User: One aspartate in the target, a DUF4303 domain-containing protein, meets a binder arginine through both backbone and side chain. How does this minibinder fit around it?

Target: MKLEELDEGVKDALNKVLGTALGVAREQLEEQGVFLPFAIALEPKEGEDEPELRLIAVPPTDDPEDPEADIDTEAMASDLMQVLNQQGTHFLAIAIASDVLLQENDQDAIHIVAEHRVGAALAIVQPYTMPAEPGGEWVFEDPAAESAEALWANAL

Starting binder: LFRFPRGYESRGDRVKLTKKEALELLERMIERQIEKNGPDAVVELIYINKKGKVRLKRYFRRRR

Co-folded model of the target and the binder:
Amino acid sequence: MKLEELDEGVKDALNKVLGTALGVAREQLEEQGVFLPFAIALEPKEGEDEPELRLIAVPPTDDPEDPEADIDTEAMASDLMQVLNQQGTHFLAIAIASDVLLQENDQDAIHIVAEHRVGAALAIVQPYTMPAEPGGEWVFEDPAAESAEALWANAL
Amino acid sequence: LFRFPRGYESRGDRVKLTKKEALELLERMIERQIEKNGPDAVVELIYINKKGKVRLKRYFRRRR
Repeated sequence: MKLEELDEGVKDALNKVLGTALGVAREQLEEQGVFLPFAIALEPKEGEDEPELRLIAVPPTDDPEDPEADIDTEAMASDLMQVLNQQGTHFLAIAIASDVLLQENDQDAIHIVAEHRVGAALAIVQPYTMPAEPGGEWVFEDPAAESAEALWANAL
Repeated sequence: LFRFPRGYESRGDRVKLTKKEALELLERMIERQIEKNGPDAVVELIYINKKGKVRLKRYFRRRR
């Protein structure tokens, strides 16, 4: 009984952070052509039935000697996880979205890892195709689920 | 430590964005979310210095 009830609440929280992360990622792709790592967090609010969604991003590490240096996006995603570990221990769930290339097929995709504080984690991958010309149609394929490690939840 | 699965590469790195361009891109994302979600938006841009200390800069439109 409680396991099935917990699974429903866990699934709902994961779907909220996943759905929000996908929506933001697609919007950024359509408007900017690329997006950088960001997180969606589900935060409980005292005295309220509905938890609050937050968007969190971490700029590239400050290097005043070389502002024209290329970014290290994996380092940015790692910094984002560090922020979540330091500042986000009260969240119910998180999702981290990244703009990736699947090297096997040279396929652009949205990659999202979502975690719930109880230790459940999954990833989704949504392949997409950028239009050939500005103002053309973006194509987002059906998302596929993948296993993921609970990096944030396991550190709580 | 967060890492991409094997066989995945960041498109941001492939595009060769500079640190300046990346910051501008993040700021546009945040402004867009504040515009879209209005007073209920909770959006944070969190800065980390070279020593890993968190600095907080956020745009919050919940209150009027």

Expert: That is target D99, paired with binder R11. Nearby, the binder's first strand runs along target L101; farther on, its second helix covers target L36 and P59, and its second strand pairs with target L55 and A57. All structures and binding outcomes here are computed, not measured.

User: Would R14Q be preferred over the starting binder?

Expert: No, neither is predicted to bind better. In the first helix, R14 touches target L101 and forms a salt bridge with D106. Glutamine keeps neither contact, so both appear dispensable.

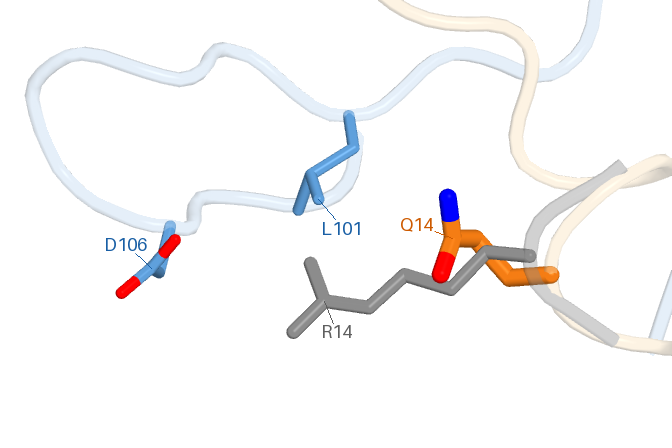
R14Q near target L101 and D106, with the old side chain gray, the new one orange and target residues blue. These views use one predicted model apiece and draw its polar contacts as dashes; a bond that most other predictions lack is treated as absent in the text.

User: Does Y8G/S10Y sacrifice binding strength?

Expert: Yes, predicted strength drops. Glycine gives up the first-strand tyrosine's contacts with target L102, H111 and V125 and its hydrogen bond to E146. Y10 reaches some of that surface but loses serine's bond to target T73. Relocating the ring apparently fails to compensate, though either replacement could be responsible.

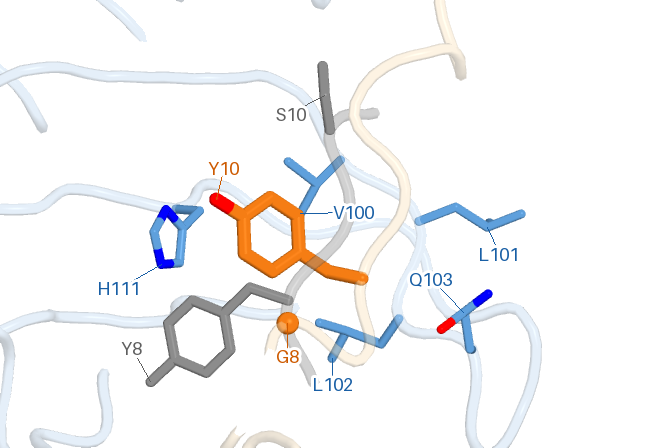
Y8G/S10Y near target V100, L102 and H111, with the old binder overlaid on the new pose.

User: With R62H, would the binder hold on more firmly?

Expert: No, about as firmly in the model. Neither side chain makes a lasting target contact from this tail position.

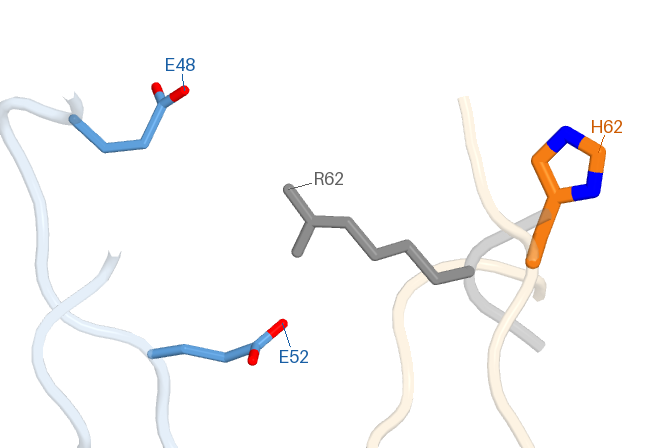
R62H near target E48 and E52.

User: What's the likely effect of V15F?

Expert: Likely a gain in predicted binding. Valine in the first helix has no stable partner, whereas phenylalanine reaches target V34, plausibly burying more nonpolar surface. This mutant becomes the working design.

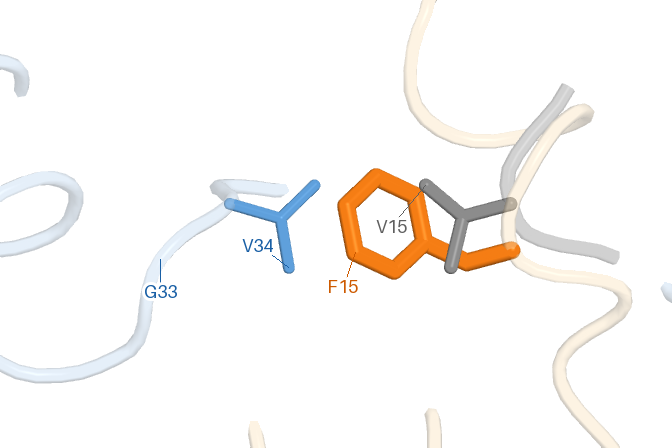
V15F near target G33 and V34.

User: Would I48V be preferred over the working design?

Expert: No, the predictions put them about level. On the second strand, isoleucine touches target V58 and D79. The shorter valine keeps V58 and trades D79 for V83, preserving a nonpolar contact.

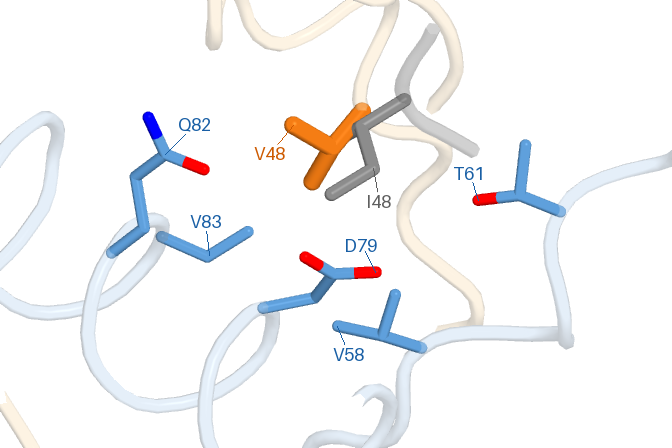
I48V near target V58, D79 and V83.

User: Does R32N cost binding strength?

Expert: No, modelled strength is preserved. The second helix's salt bridge to target E31 becomes a hydrogen bond, while binder K36 switches from target E27 to E31, perhaps compensating.

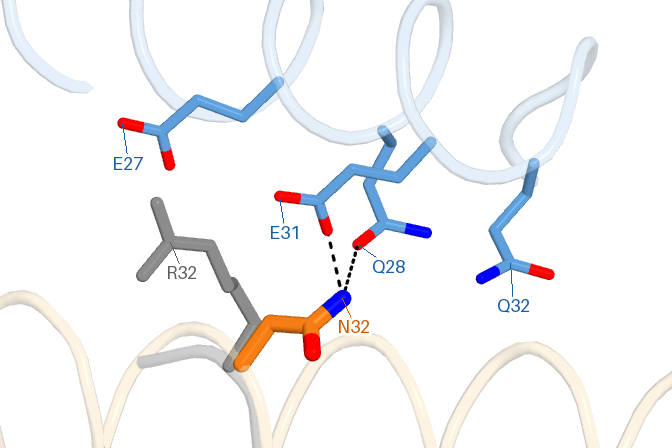
R32N near target E27 and E31.

User: Would V42I/I48V give a firmer hold?

Expert: No, about the same predicted hold. I42 keeps valine's contacts with target E52 and R54 and its backbone pairing with L55. V48 loses steady contact, but binder L45 picks up target V58, which may offset that.

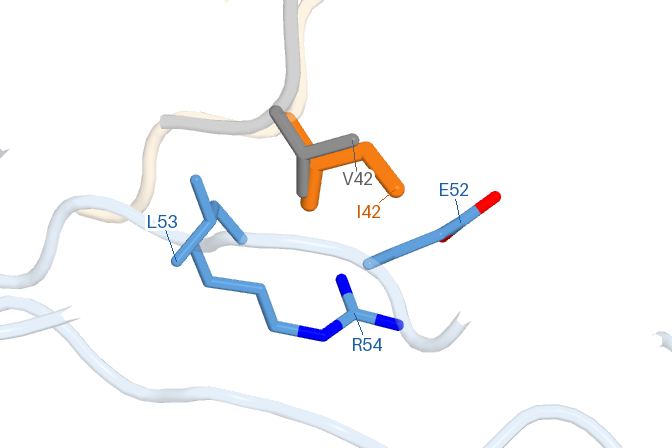
V42I near target E52, L53 and R54.

User: What is E9R/N37K likely to do?

Expert: A gain in binding is predicted, and both replacements enter the working design. R9 keeps the backbone pairing with target L101 but loses a hydrogen bond to Q103. K37, on the second helix, grazes target T20, where asparagine had no steady contact. Added positive charge may suit this acidic target, but neither replacement can be credited alone.

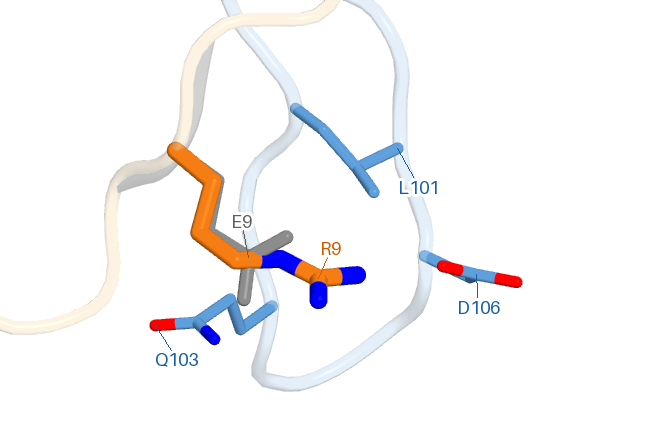
E9R near target L101, Q103 and D106.

User: Would I48V be preferred on this background?

Expert: No, the working design is predicted to bind better. Isoleucine now touches target V58, T61 and D79, while valine only brushes P59. Binder R32 also loses its salt bridge to target E27. Valine was tolerated earlier, so its cost seems to depend on the surrounding sequence and pose.

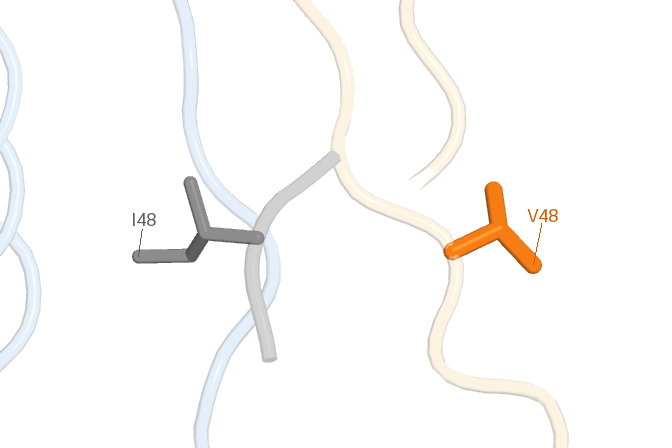
I48V, with the old binder overlaid on the new pose.

User: Does F2Y/Y47F sacrifice strength?

Expert: No, predicted strength improves, and both are carried forward. Near the N-terminus, Y2 keeps phenylalanine's contacts with target A77, M81, V113 and L151 and adds a hydrogen bond involving the backbone at S78. On the second strand, F47 rests against target P59 as tyrosine did. The new bond may help, but the replacements' effects cannot be separated.

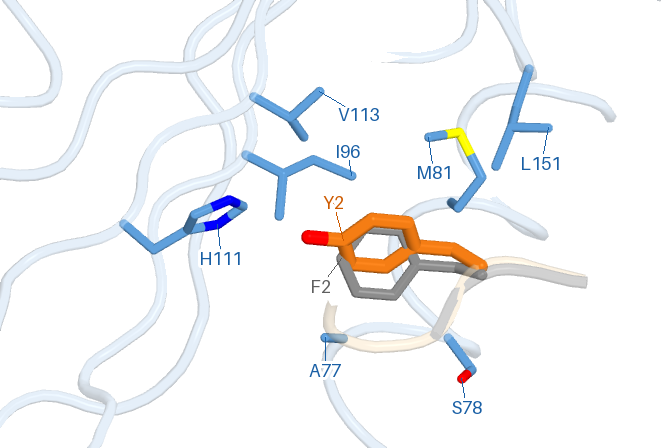
F2Y near target A77, S78, M81, V113 and L151.

User: With Y8W/L26Y, would the grip be firmer?

Expert: No, the predicted grip is far weaker. W8 still touches target V100, L102 and V125 but loses H111 and the hydrogen bond to E146. On the second helix, Y26 keeps leucine's contacts and adds target M76 and a bond to the P37 backbone. Binder Y2, F4 and K19 lose hydrogen bonds, suggesting that one or both larger side chains disturb the fit.

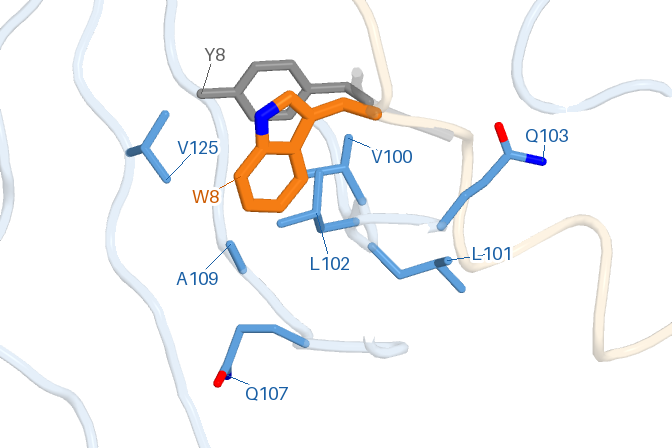
Y8W near target V100, L102, A109 and V125.

User: What's the likely effect of A41L?

Expert: Likely stronger binding, by prediction, so it joins the working design. Alanine, just before the second strand, has no steady partner. Leucine reaches target L53, and binder V42 gains a backbone hydrogen bond to that residue, so the new contact may help extend the strand pairing.

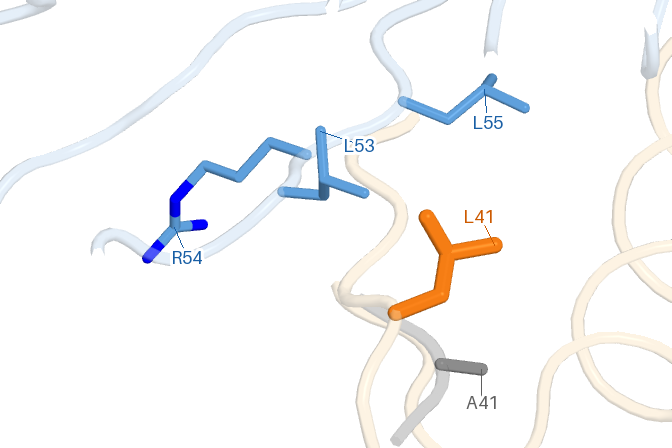
A41L near target L53, R54 and L55.

User: Would L25R/K50R be preferred?

Expert: No, neither version has a predicted edge. On the second helix, R25 exchanges leucine's packing against target Q32 and L36 for a hydrogen bond to the Q32 backbone. In a loop, R50 meets target P64, where lysine only skimmed T61. The gains and losses may cancel.

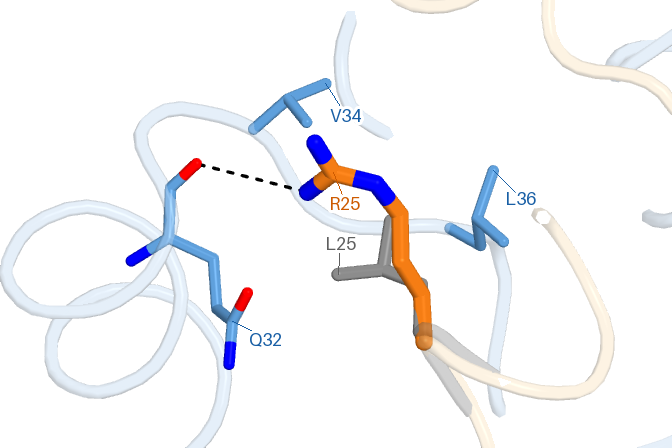
L25R near target Q32, V34 and L36.

User: Does V54P give up strength?

Expert: Yes, the model predicts weaker binding. Both side chains touch target Q87, but binder G52 loses its backbone hydrogen bond to Q86. Proline restricts the backbone and may reshape this loop, although that bond also vanished in V42I/I48V without an evident penalty.

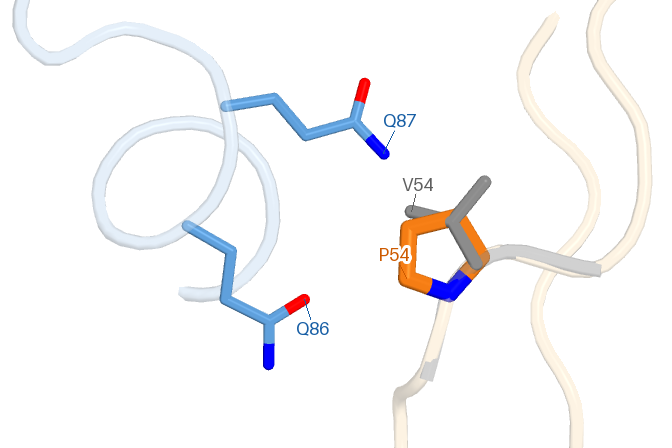
V54P near target Q86 and Q87.

User: Would G12A/K16R hold the target more firmly?

Expert: No, about as firmly in the prediction. A12, in the first helix, settles against target T73, which glycine only grazed. In the following loop, R16 adds a salt bridge to lysine's existing partner, target D70. Exposed salt bridges often add little because water competes for the charges.

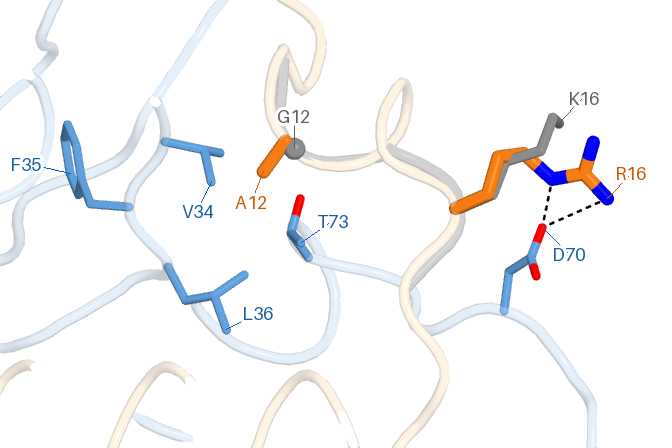
G12A/K16R near target V34, D70 and T73.

User: What is I48E likely to do?

Expert: A large loss in binding is predicted. Glutamate gives up isoleucine's contacts with target V58, T61 and D79 and only skims V83 and Q86. Valine could also lose contact at less cost, so a negative charge near D79 is probably an added burden.

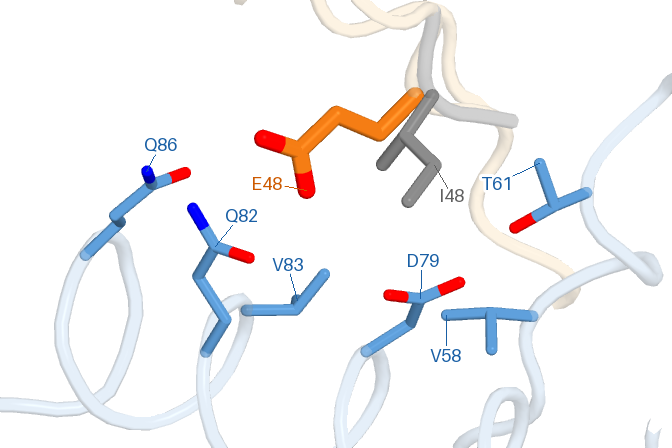
I48E near target V58, T61, D79, V83 and Q86.

User: Would R9Y/R32Q be preferred over the working design?

Expert: No, their predicted binding is similar. Y9 keeps the backbone pairing with target L101 and adds a hydrogen bond to Q103. Q32 still touches target E31, without the salt bridge. Neither binder arginine appears essential.

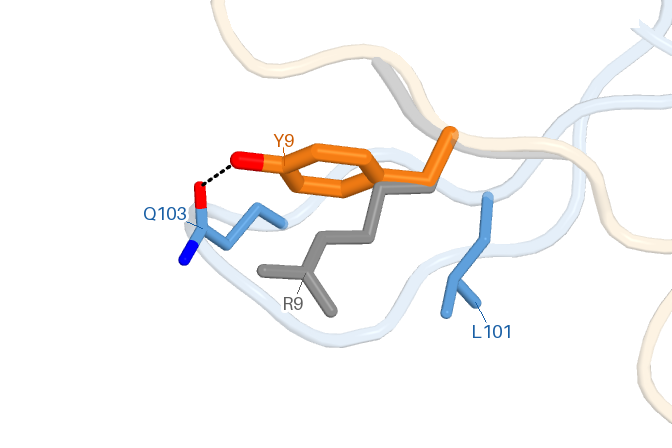
R9Y near target L101 and Q103.

User: Does K16R/K19S sacrifice strength?

Expert: No, computed strength holds. R16 again forms a salt bridge with target D70. At the start of the second helix, S19 keeps target P60 but loses lysine's contacts with T61, D62 and I71, which seem expendable or compensated.

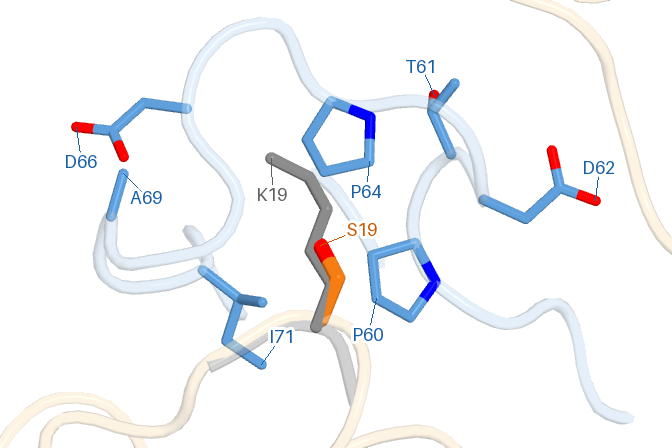
K19S near target P60, T61, D62 and I71.

User: With L23H/K53D, would the hold be firmer?

Expert: No, it is predicted to be less firm. On the second helix, histidine touches target P59 as leucine did, but is more polar. In the loop, aspartate loses lysine's faint contact with target Q86 and brings negative charge toward an acidic protein. Either could matter; the contacts barely explain the loss.

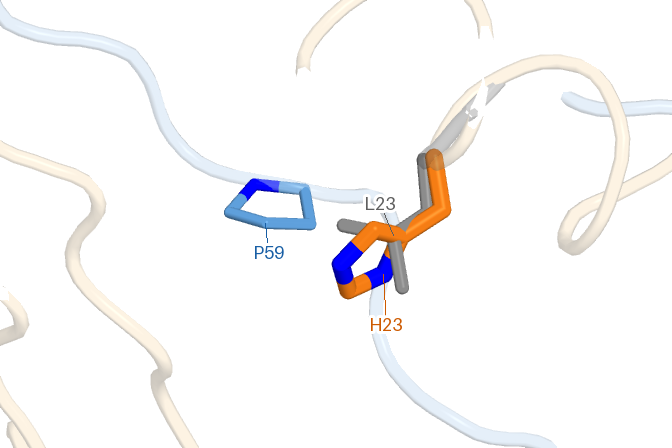
L23H beside target P59.

User: Which design comes out best, and what does this target want?

Expert: The best carries F2Y/E9R/V15F/N37K/A41L/Y47F and is predicted to bind far better than the start, with a confidently modelled interface.

Final binder: LYRFPRGYRSRGDRFKLTKKEALELLERMIERQIEKKGPDLVVELIFINKKGKVRLKRYFRRRR

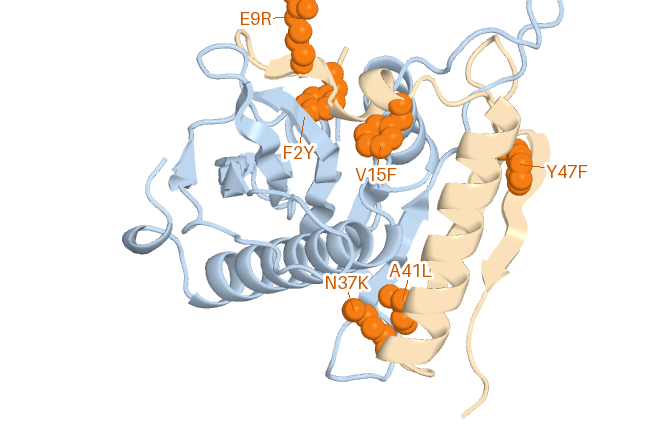
The final complex, with the target pale blue, the binder pale orange and changed side chains as orange spheres.

The predictions favor keeping two stretches of backbone pairing: binder R9 and R11 with target L101 and D99, and binder V42, E44 and I46 along target L53 to A57. R11 also forms salt bridges with target D99 and D108, though it was never varied.

Around that frame, they favor aromatic rings at binder position 2, against target A77 and M81, and position 15, against V34. Tyrosine suits position 8, where it reaches target H111 and E146. Leucine suits position 41, beside target L53, and isoleucine is the most dependable choice at 48, beside V58. Binder L23, L26 and F47 give target P59 a nonpolar cover. Individual salt bridges from binder positions 14, 16 and 32 appear to matter little.

The predictions argue most strongly against glutamate at binder position 48 and the enlarged pair Y8W/L26Y. They also disfavor proline at 54 and the combinations Y8G/S10Y and L23H/K53D.